User: How can an antibody grip a site that mixes greasy side chains with charged groups and polar backbone? The target is a bacterial DUF427 domain-containing protein, and the binder is an Fv.

Target: MTAPGHPHAIHIEPNPNRVRVMFNGTVIADTRRALVLREGPLPPAQYIPREDVAMAFLRPTTHSTHCPFKGDASYFTVSVDGRTAENAVWTYQAPLLAVADIKDYVAFYPEKMDAIEELPPSA

Starting binder: VH: QVELVQSGAEVKKPGESLKISCKGSGYSEWVLVLGWVRQAPGKGLEWMGIISVRAGMWRYSPSFQGQVTISADKSISTAYLQWSSLKASDTAMYYCARLVFEIKGGYFDYWGQGTLVTVSS VL: DIALTQPASVSGSPGQSITISCTGTSSDFDDDYLVSWYQQHPGKAPKLMIYENSERASGVSNRFSGSKSGNTASLTISGLQAEDEADYYCSSYSVSRERAVFGGGTKLTVL

In silico complex, binder last:
Amino acid sequence: MTAPGHPHAIHIEPNPNRVRVMFNGTVIADTRRALVLREGPLPPAQYIPREDVAMAFLRPTTHSTHCPFKGDASYFTVSVDGRTAENAVWTYQAPLLAVADIKDYVAFYPEKMDAIEELPPSA
Amino acid sequence: QVELVQSGAEVKKPGESLKISCKGSGYSEWVLVLGWVRQAPGKGLEWMGIISVRAGMWRYSPSFQGQVTISADKSISTAYLQWSSLKASDTAMYYCARLVFEIKGGYFDYWGQGTLVTVSS
Amino acid sequence: DIALTQPASVSGSPGQSITISCTGTSSDFDDDYLVSWYQQHPGKAPKLMIYENSERASGVSNRFSGSKSGNTASLTISGLQAEDEADYYCSSYSVSRERAVFGGGTKLTVL
Repeated sequence: MTAPGHPHAIHIEPNPNRVRVMFNGTVIADTRRALVLREGPLPPAQYIPREDVAMAFLRPTTHSTHCPFKGDASYFTVSVDGRTAENAVWTYQAPLLAVADIKDYVAFYPEKMDAIEELPPSA
Repeated sequence: QVELVQSGAEVKKPGESLKISCKGSGYSEWVLVLGWVRQAPGKGLEWMGIISVRAGMWRYSPSFQGQVTISADKSISTAYLQWSSLKASDTAMYYCARLVFEIKGGYFDYWGQGTLVTVSS
Repeated sequence: DIALTQPASVSGSPGQSITISCTGTSSDFDDDYLVSWYQQHPGKAPKLMIYENSERASGVSNRFSGSKSGNTASLTISGLQAEDEADYYCSSYSVSRERAVFGGGTKLTVL
């Protein structure tokens, strides 16, 4: 029996805070325009617009995954000063409509980065 | 509070064009997806299609693909339903409704008041 | 594509309970689809009553309950009242198929 008020919704909302992604001593993303995707019990995911990402550090790979609720993800490997994080970044180029707002944004696996920081908007 | 306000009733002749609108407003302005639903006189509800107003992405019901155009203007939080050449069989009430997504499904939690379109010779 | 089948009409007397069925046409209806129910009075827009098979929308009387088992979802109205006389529609939206469907509707008459 489903408890009252327990949603199964996918939710995307603007993040009011600054989000920075660090890898091997370098800030590879810095944005005030991230979208937060919440999906059931999963940890929230930070989706970052590509213009706020140092895309030169990202190399597309042939890796792909499928989510029946978001569509097909494609991936990038991060490389900074000889250190790499393989398939550490994902993106949806043709997302399902339920998550259309994240089209062409990128997201980072926190465990493959040195840090993903969330800072007050004034910082 | 969320509101969906639709454009007023229309009386048209066959062959005329028409564009009707559905404007969203309120604090939960994240009207992620709006659906268009048709109800012919004395008939049931028929889903026509959906649009994400913010993303500008849309989907049509197979029954209505090529029969209507769904579009949006993100800057004014408005979705549109448009015919290039109306038929008498287009006479119906047209509702817009907000689609709320679950993980695998969804439901329509807010409905506009409807736009009655009458097409007669 | 899935279709949802409802009886064309049901009736009951004040104080009774009635149940409106909504049957899906495919074997994946049981596990893959969530059902919502809408009430429509004459001349009015539909109103969400039940979502996620059994959750009541805000402000909906606890006389309305929903369930789903196998290929059939059910809306049950207990303590039937005159204002319950309306059309009732089941519906489902599939995120992965990006499609919605409505049942054909059921006219409830309170005698």

Model: It must cover nonpolar surface without leaving buried polar groups unpaired. All structures and outcomes here are predicted, and none is measured. Numbering is sequential along each chain; binder residues are marked VH or VL, and the rest are the target's. Each mutant is compared with the baseline, the best design so far.

User: Is E to L at VH position 102 a gain or a loss for binding?

Model: Seemingly a gain in the predictions, and it becomes the baseline. Both side chains rest against target H8, but leucine presumably costs less to shield from water than a carboxylate. VH I103 also picks up I10, while VL V95 lets go of A98.

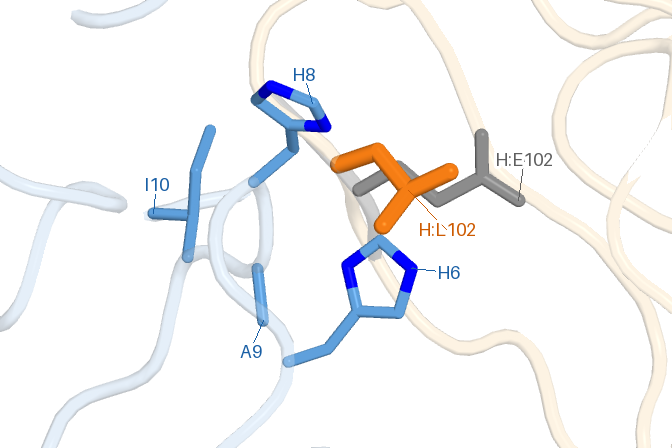
E to L at VH position 102, with the old side chain gray, the new one orange, and target H6, H8, A9 and I10 blue. Each close-up shows one of several predicted models, with close polar atoms joined by dashes; the description keeps to bonds found in a majority of the models.

User: Explain briefly how binding changes with W to Y at position 30, V to Q at 31 and W to K at 58, all in VH.

Model: Together they boost predicted binding and are kept. VH V31 has no steady partner, whereas glutamine hydrogen-bonds to the backbone of I10, I12 and A98 and lies against H11 and I12. VH Y30 retains P14, L35 and D101 but loses I12, and VH position 58 only grazes L97 either way. The glutamine is a plausible contributor, though no mutation is isolated.

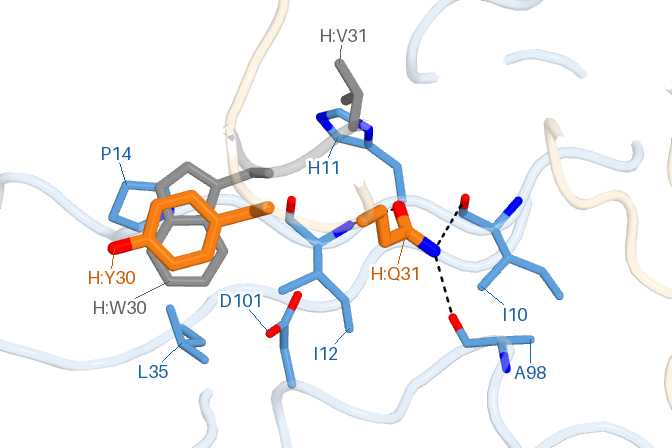
W to Y at VH position 30 and V to Q at 31, with target I10, I12, P14, L35 and D101.

User: Assess whether I to Q at VH position 50 is likely to gain or lose affinity.

Model: Likely neither; predicted affinity holds, and the baseline stays. Both residues lean on target L97, suggesting that glutamine's methylenes can stand in for isoleucine.

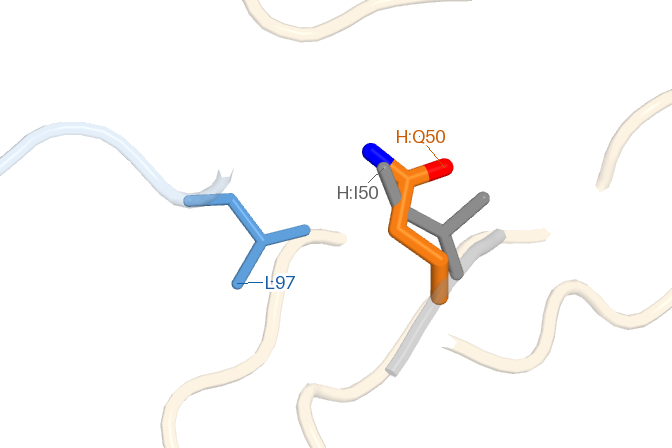
I to Q at VH position 50, with target L97.

User: Does the mutant with A to I at VH position 55 and V to N at VL position 95 gain or lose affinity?

Model: It gains predicted affinity, and both mutations carry forward. The larger VH I55 reaches D101 as well as A100, although VH R54 stops pressing against D101. VL N95 meets F69 as valine does. Fuller packing may help, but the credit cannot be divided.

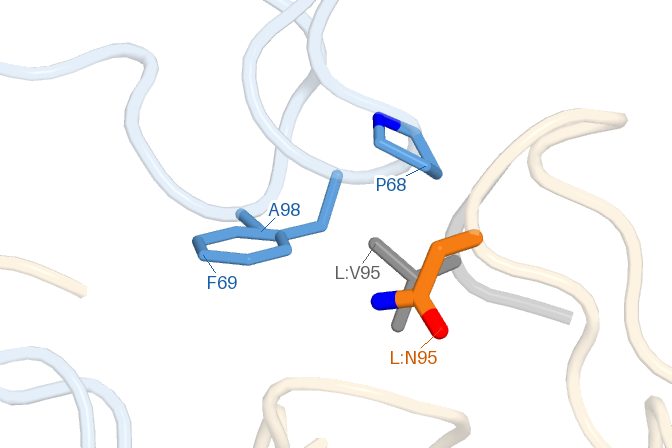
V to N at VL position 95, with target P68, F69 and A98.

User: In your view, is V to A at VH position 33 a gain or a loss?

Model: Seemingly a wash, as modelled, so valine stays. Its glancing touch on L97 disappears, as does the contact between VH I50 and L97; apparently neither matters much.

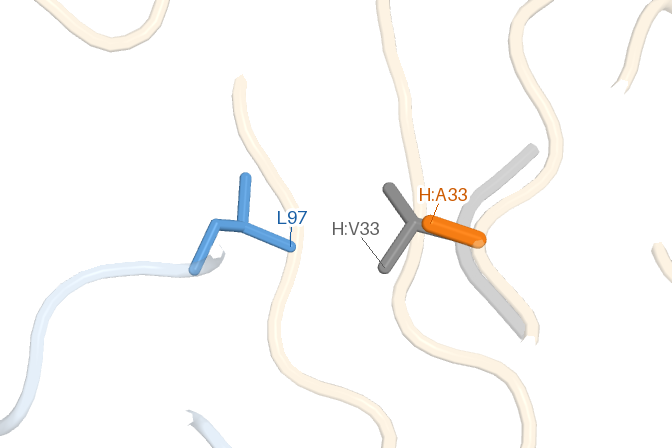
V to A at VH position 33, with target L97.

User: How does Y to K at VH position 30 change binding?

Model: It sharply erodes predicted binding and is dropped. The ring covers P14, L35 and D101, whereas lysine merely brushes I12 and E13. VH Q31 also loses its bonds to the I10 and I12 backbone, so the ring may help position its neighbour.

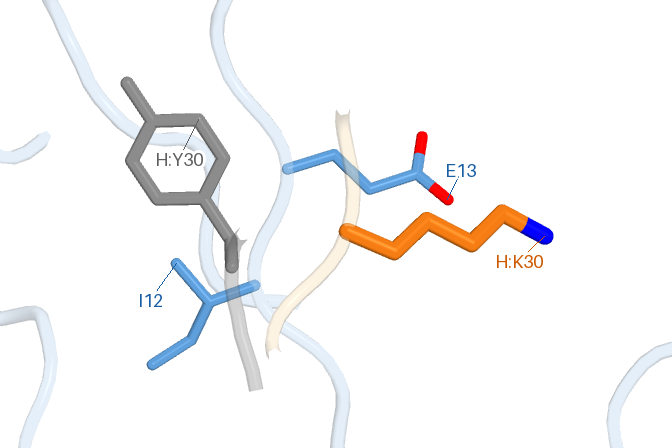
Y to K at VH position 30, with the old binder overlaid on the new pose near target I12 and E13.

User: Is I to V at VH position 55 likely to gain or lose affinity?

Model: Probably neither; computed affinity holds, and isoleucine remains. Valine keeps A100 but no longer reaches D101, while VH V100 picks up T2. A smaller branched side chain appears sufficient.

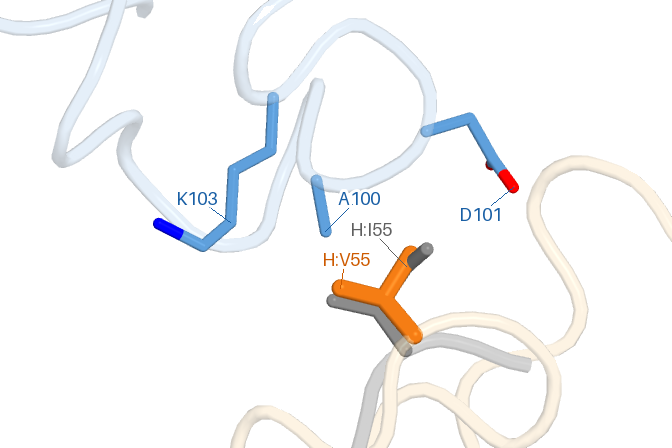
I to V at VH position 55, with target A100, D101 and K103.

User: Explain whether I to E at VH position 55, with N to V at VL position 95, gains or loses affinity.

Model: It loses a great deal of predicted affinity, so neither is kept. VH E55 still touches A100 and D101, but brings its negative charge close to that aspartate. The VL reversion preserves contact with F69. Repulsion is a reasonable explanation, though the paired mutations leave it unproven.

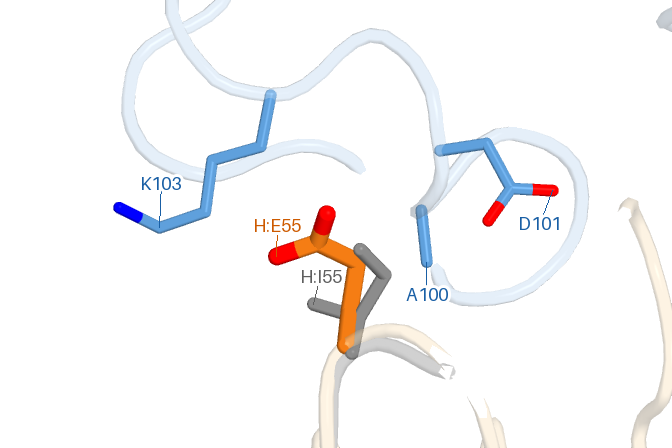
I to E at VH position 55, with target A100, D101 and K103.

User: Is Y to S at VH position 30, plus I to V at VH position 50, a gain or a loss?

Model: Seemingly a large loss in the predictions, and the baseline stands. Serine bonds to the I12 backbone but gives up the ring's contacts, and VH Q31 again loses its bonds to I10 and I12. VH V50 scarcely reaches L97. This echoes the lysine mutant, although both mutations may contribute.

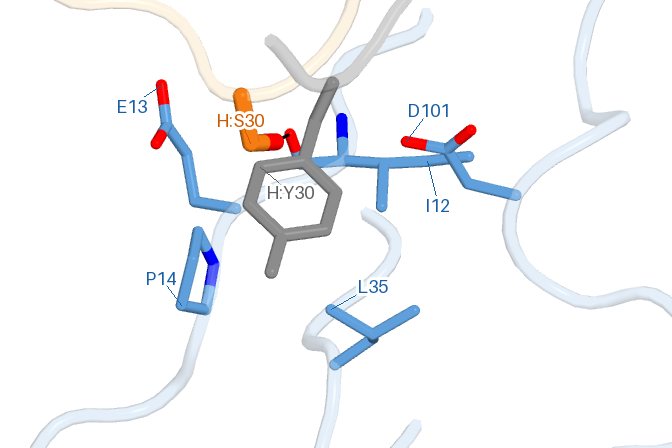
Y to S at VH position 30, with target I12, P14, L35 and D101.

User: How does binding respond to M to D at VH position 57, N to Q at VL position 95 and E to V at VL position 98?

Model: Predicted binding erodes severely, and all are discarded. VH D57 only skims P95, L97 and A100, which methionine covers. VL V98 still touches L97 but lacks glutamate's bond to its backbone and contact with L96. VH R59 also leaves L97, while VL Q95 adds A98 to F69. Poorer coverage of the greasy loop around L97 may be the cost.

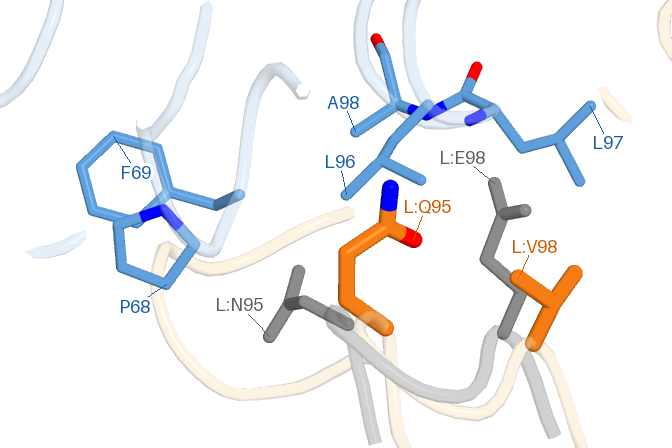
N to Q at VL position 95 and E to V at 98, with target F69, L96, L97 and A98.

User: Assess R to H at VH position 54, I to H at VH position 55 and E to G at VL position 52.

Model: This mutant is expected to lose affinity and is set aside. VH H54 replaces a salt bridge to D101 with a hydrogen bond and packing, while VH H55 keeps A100 and D101. VL G52 forfeits hydrogen bonds to H6 and H8, and VH Q31 loses part of its network. Any of these changes could matter.

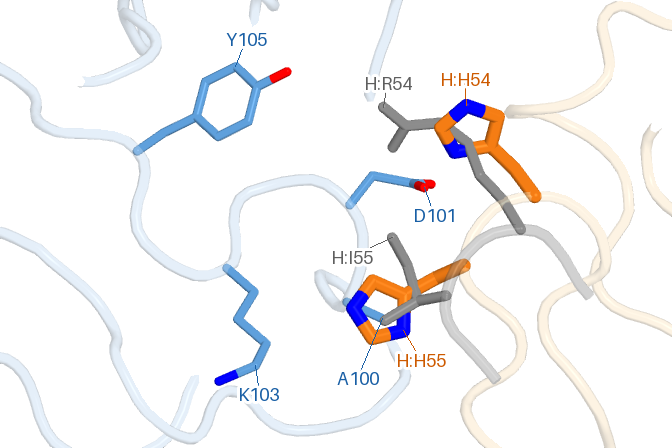
R to H at VH position 54 and I to H at 55, with target A100, D101, K103 and Y105.

User: Does I to Y at VH position 55 gain or lose affinity against the baseline?

Model: It loses heavily in modelled affinity, so isoleucine stays. Tyrosine keeps A100 but trades D101 for K103, and VH M57 slips off P95. The ring may be too bulky to sit as isoleucine does.

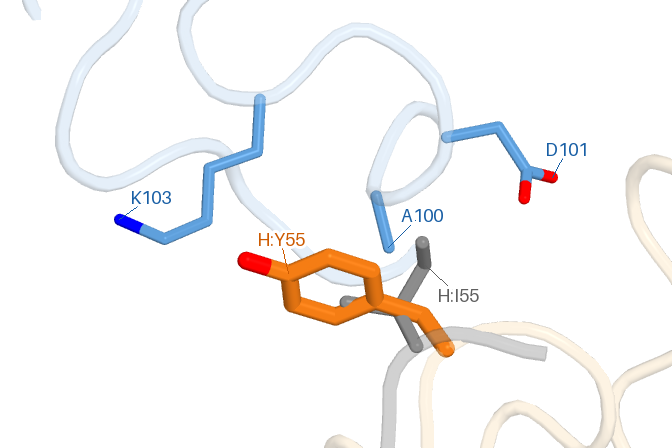
I to Y at VH position 55, with target A100, D101 and K103.

User: Would you call Y to F at VH position 30, with G to S at VH position 56, a gain or a loss?

Model: Seemingly neither; it is a predicted wash, leaving the baseline unchanged. Phenylalanine covers the same P14, L35 and D101, suggesting that the hydroxyl is dispensable. Neither residue at VH position 56 steadily touches the target.

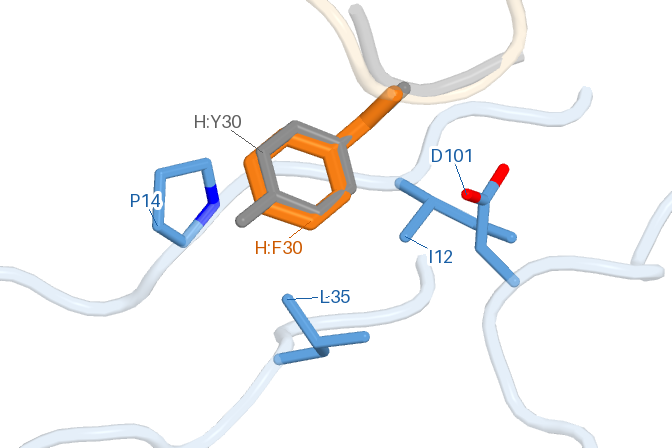
Y to F at VH position 30, with target I12, P14, L35 and D101.

User: How does R to W at VH position 98 change binding?

Model: It boosts computed binding and joins the baseline. Arginine has no lasting target contact, whereas tryptophan settles against M1. VH Y27 also meets M1, and VH D109 bonds to its backbone. The broad ring may help seat the target's N-terminus.

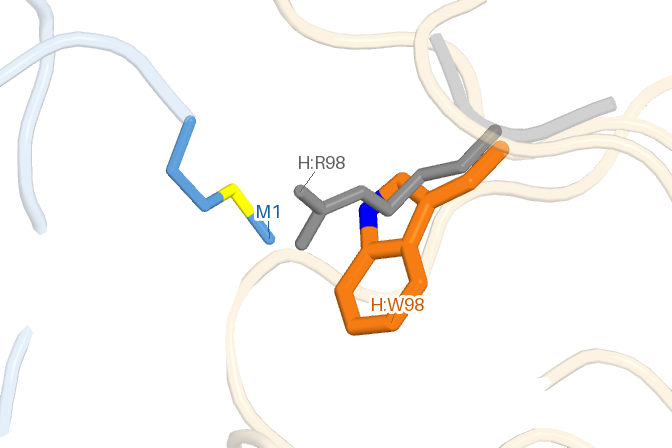
R to W at VH position 98, with target M1.

User: Is affinity likely to rise or fall with Q to D at position 31, M to I at 57 and Y to L at 110, all in VH?

Model: It is predicted to fall steeply, and none is adopted. VH D31 touches T2 instead of bonding to the I10 and I12 backbone, perhaps because its shorter side chain cannot donate hydrogen bonds. VH I57 keeps L97 but loses P95, and VH L110 loses a faint touch on M1. Hydrogen bonds to M1, T2 and Y105 vanish too, despite some new contacts elsewhere. No single mutation can take the blame.

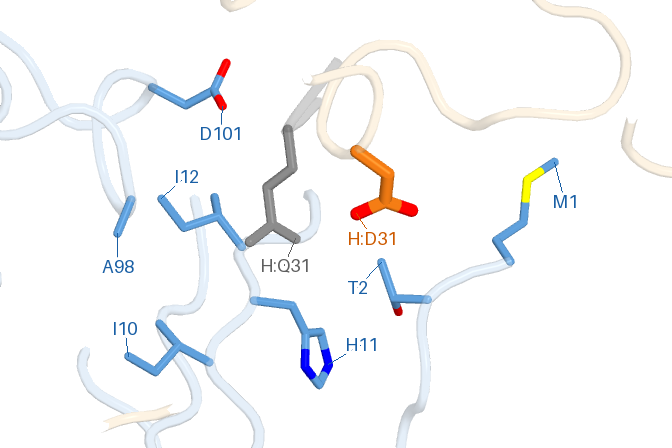
Q to D at VH position 31, with target T2, I10, H11, I12 and D101.

User: Which design ranks best overall, and what does this target want?

Model: The best carries VH Y30, Q31, I55, K58, W98 and L102, together with VL N95. It is predicted to bind far better than the start, with a confidently modelled interface.

Final binder: VH: QVELVQSGAEVKKPGESLKISCKGSGYSEYQLVLGWVRQAPGKGLEWMGIISVRIGMKRYSPSFQGQVTISADKSISTAYLQWSSLKASDTAMYYCAWLVFLIKGGYFDYWGQGTLVTVSS VL: DIALTQPASVSGSPGQSITISCTGTSSDFDDDYLVSWYQQHPGKAPKLMIYENSERASGVSNRFSGSKSGNTASLTISGLQAEDEADYYCSSYSNSRERAVFGGGTKLTVL

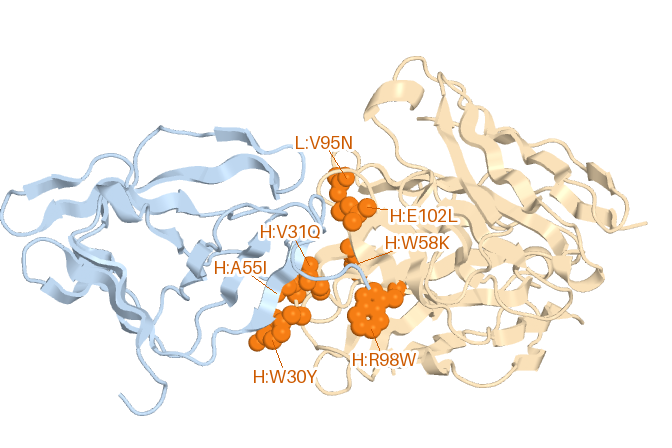
The whole final complex, with the target pale blue, the binder pale orange and side chains that differ from the start as orange spheres.

The predictions favor an aromatic ring at VH position 30 over P14 and L35, leucine at VH position 102 against H8, and tryptophan at VH position 98 against M1. Beside A100, VH position 55 does best with a compact, branched hydrophobe.

Less directly, combined mutations support VH Q31 for bonding to the target strand, VH M57 and VL E98 around L97, VH R54 opposite D101, and VL E52 beside H6 and H8. VH F101 on L97 and A98, and VH I103 on H8, I10 and F69, supply further nonpolar contact but are never varied.

The predictions argue against losing the ring at VH position 30 or adding tyrosine at VH position 55 and, less certainly, against acidic side chains at VH positions 31, 55 and 57.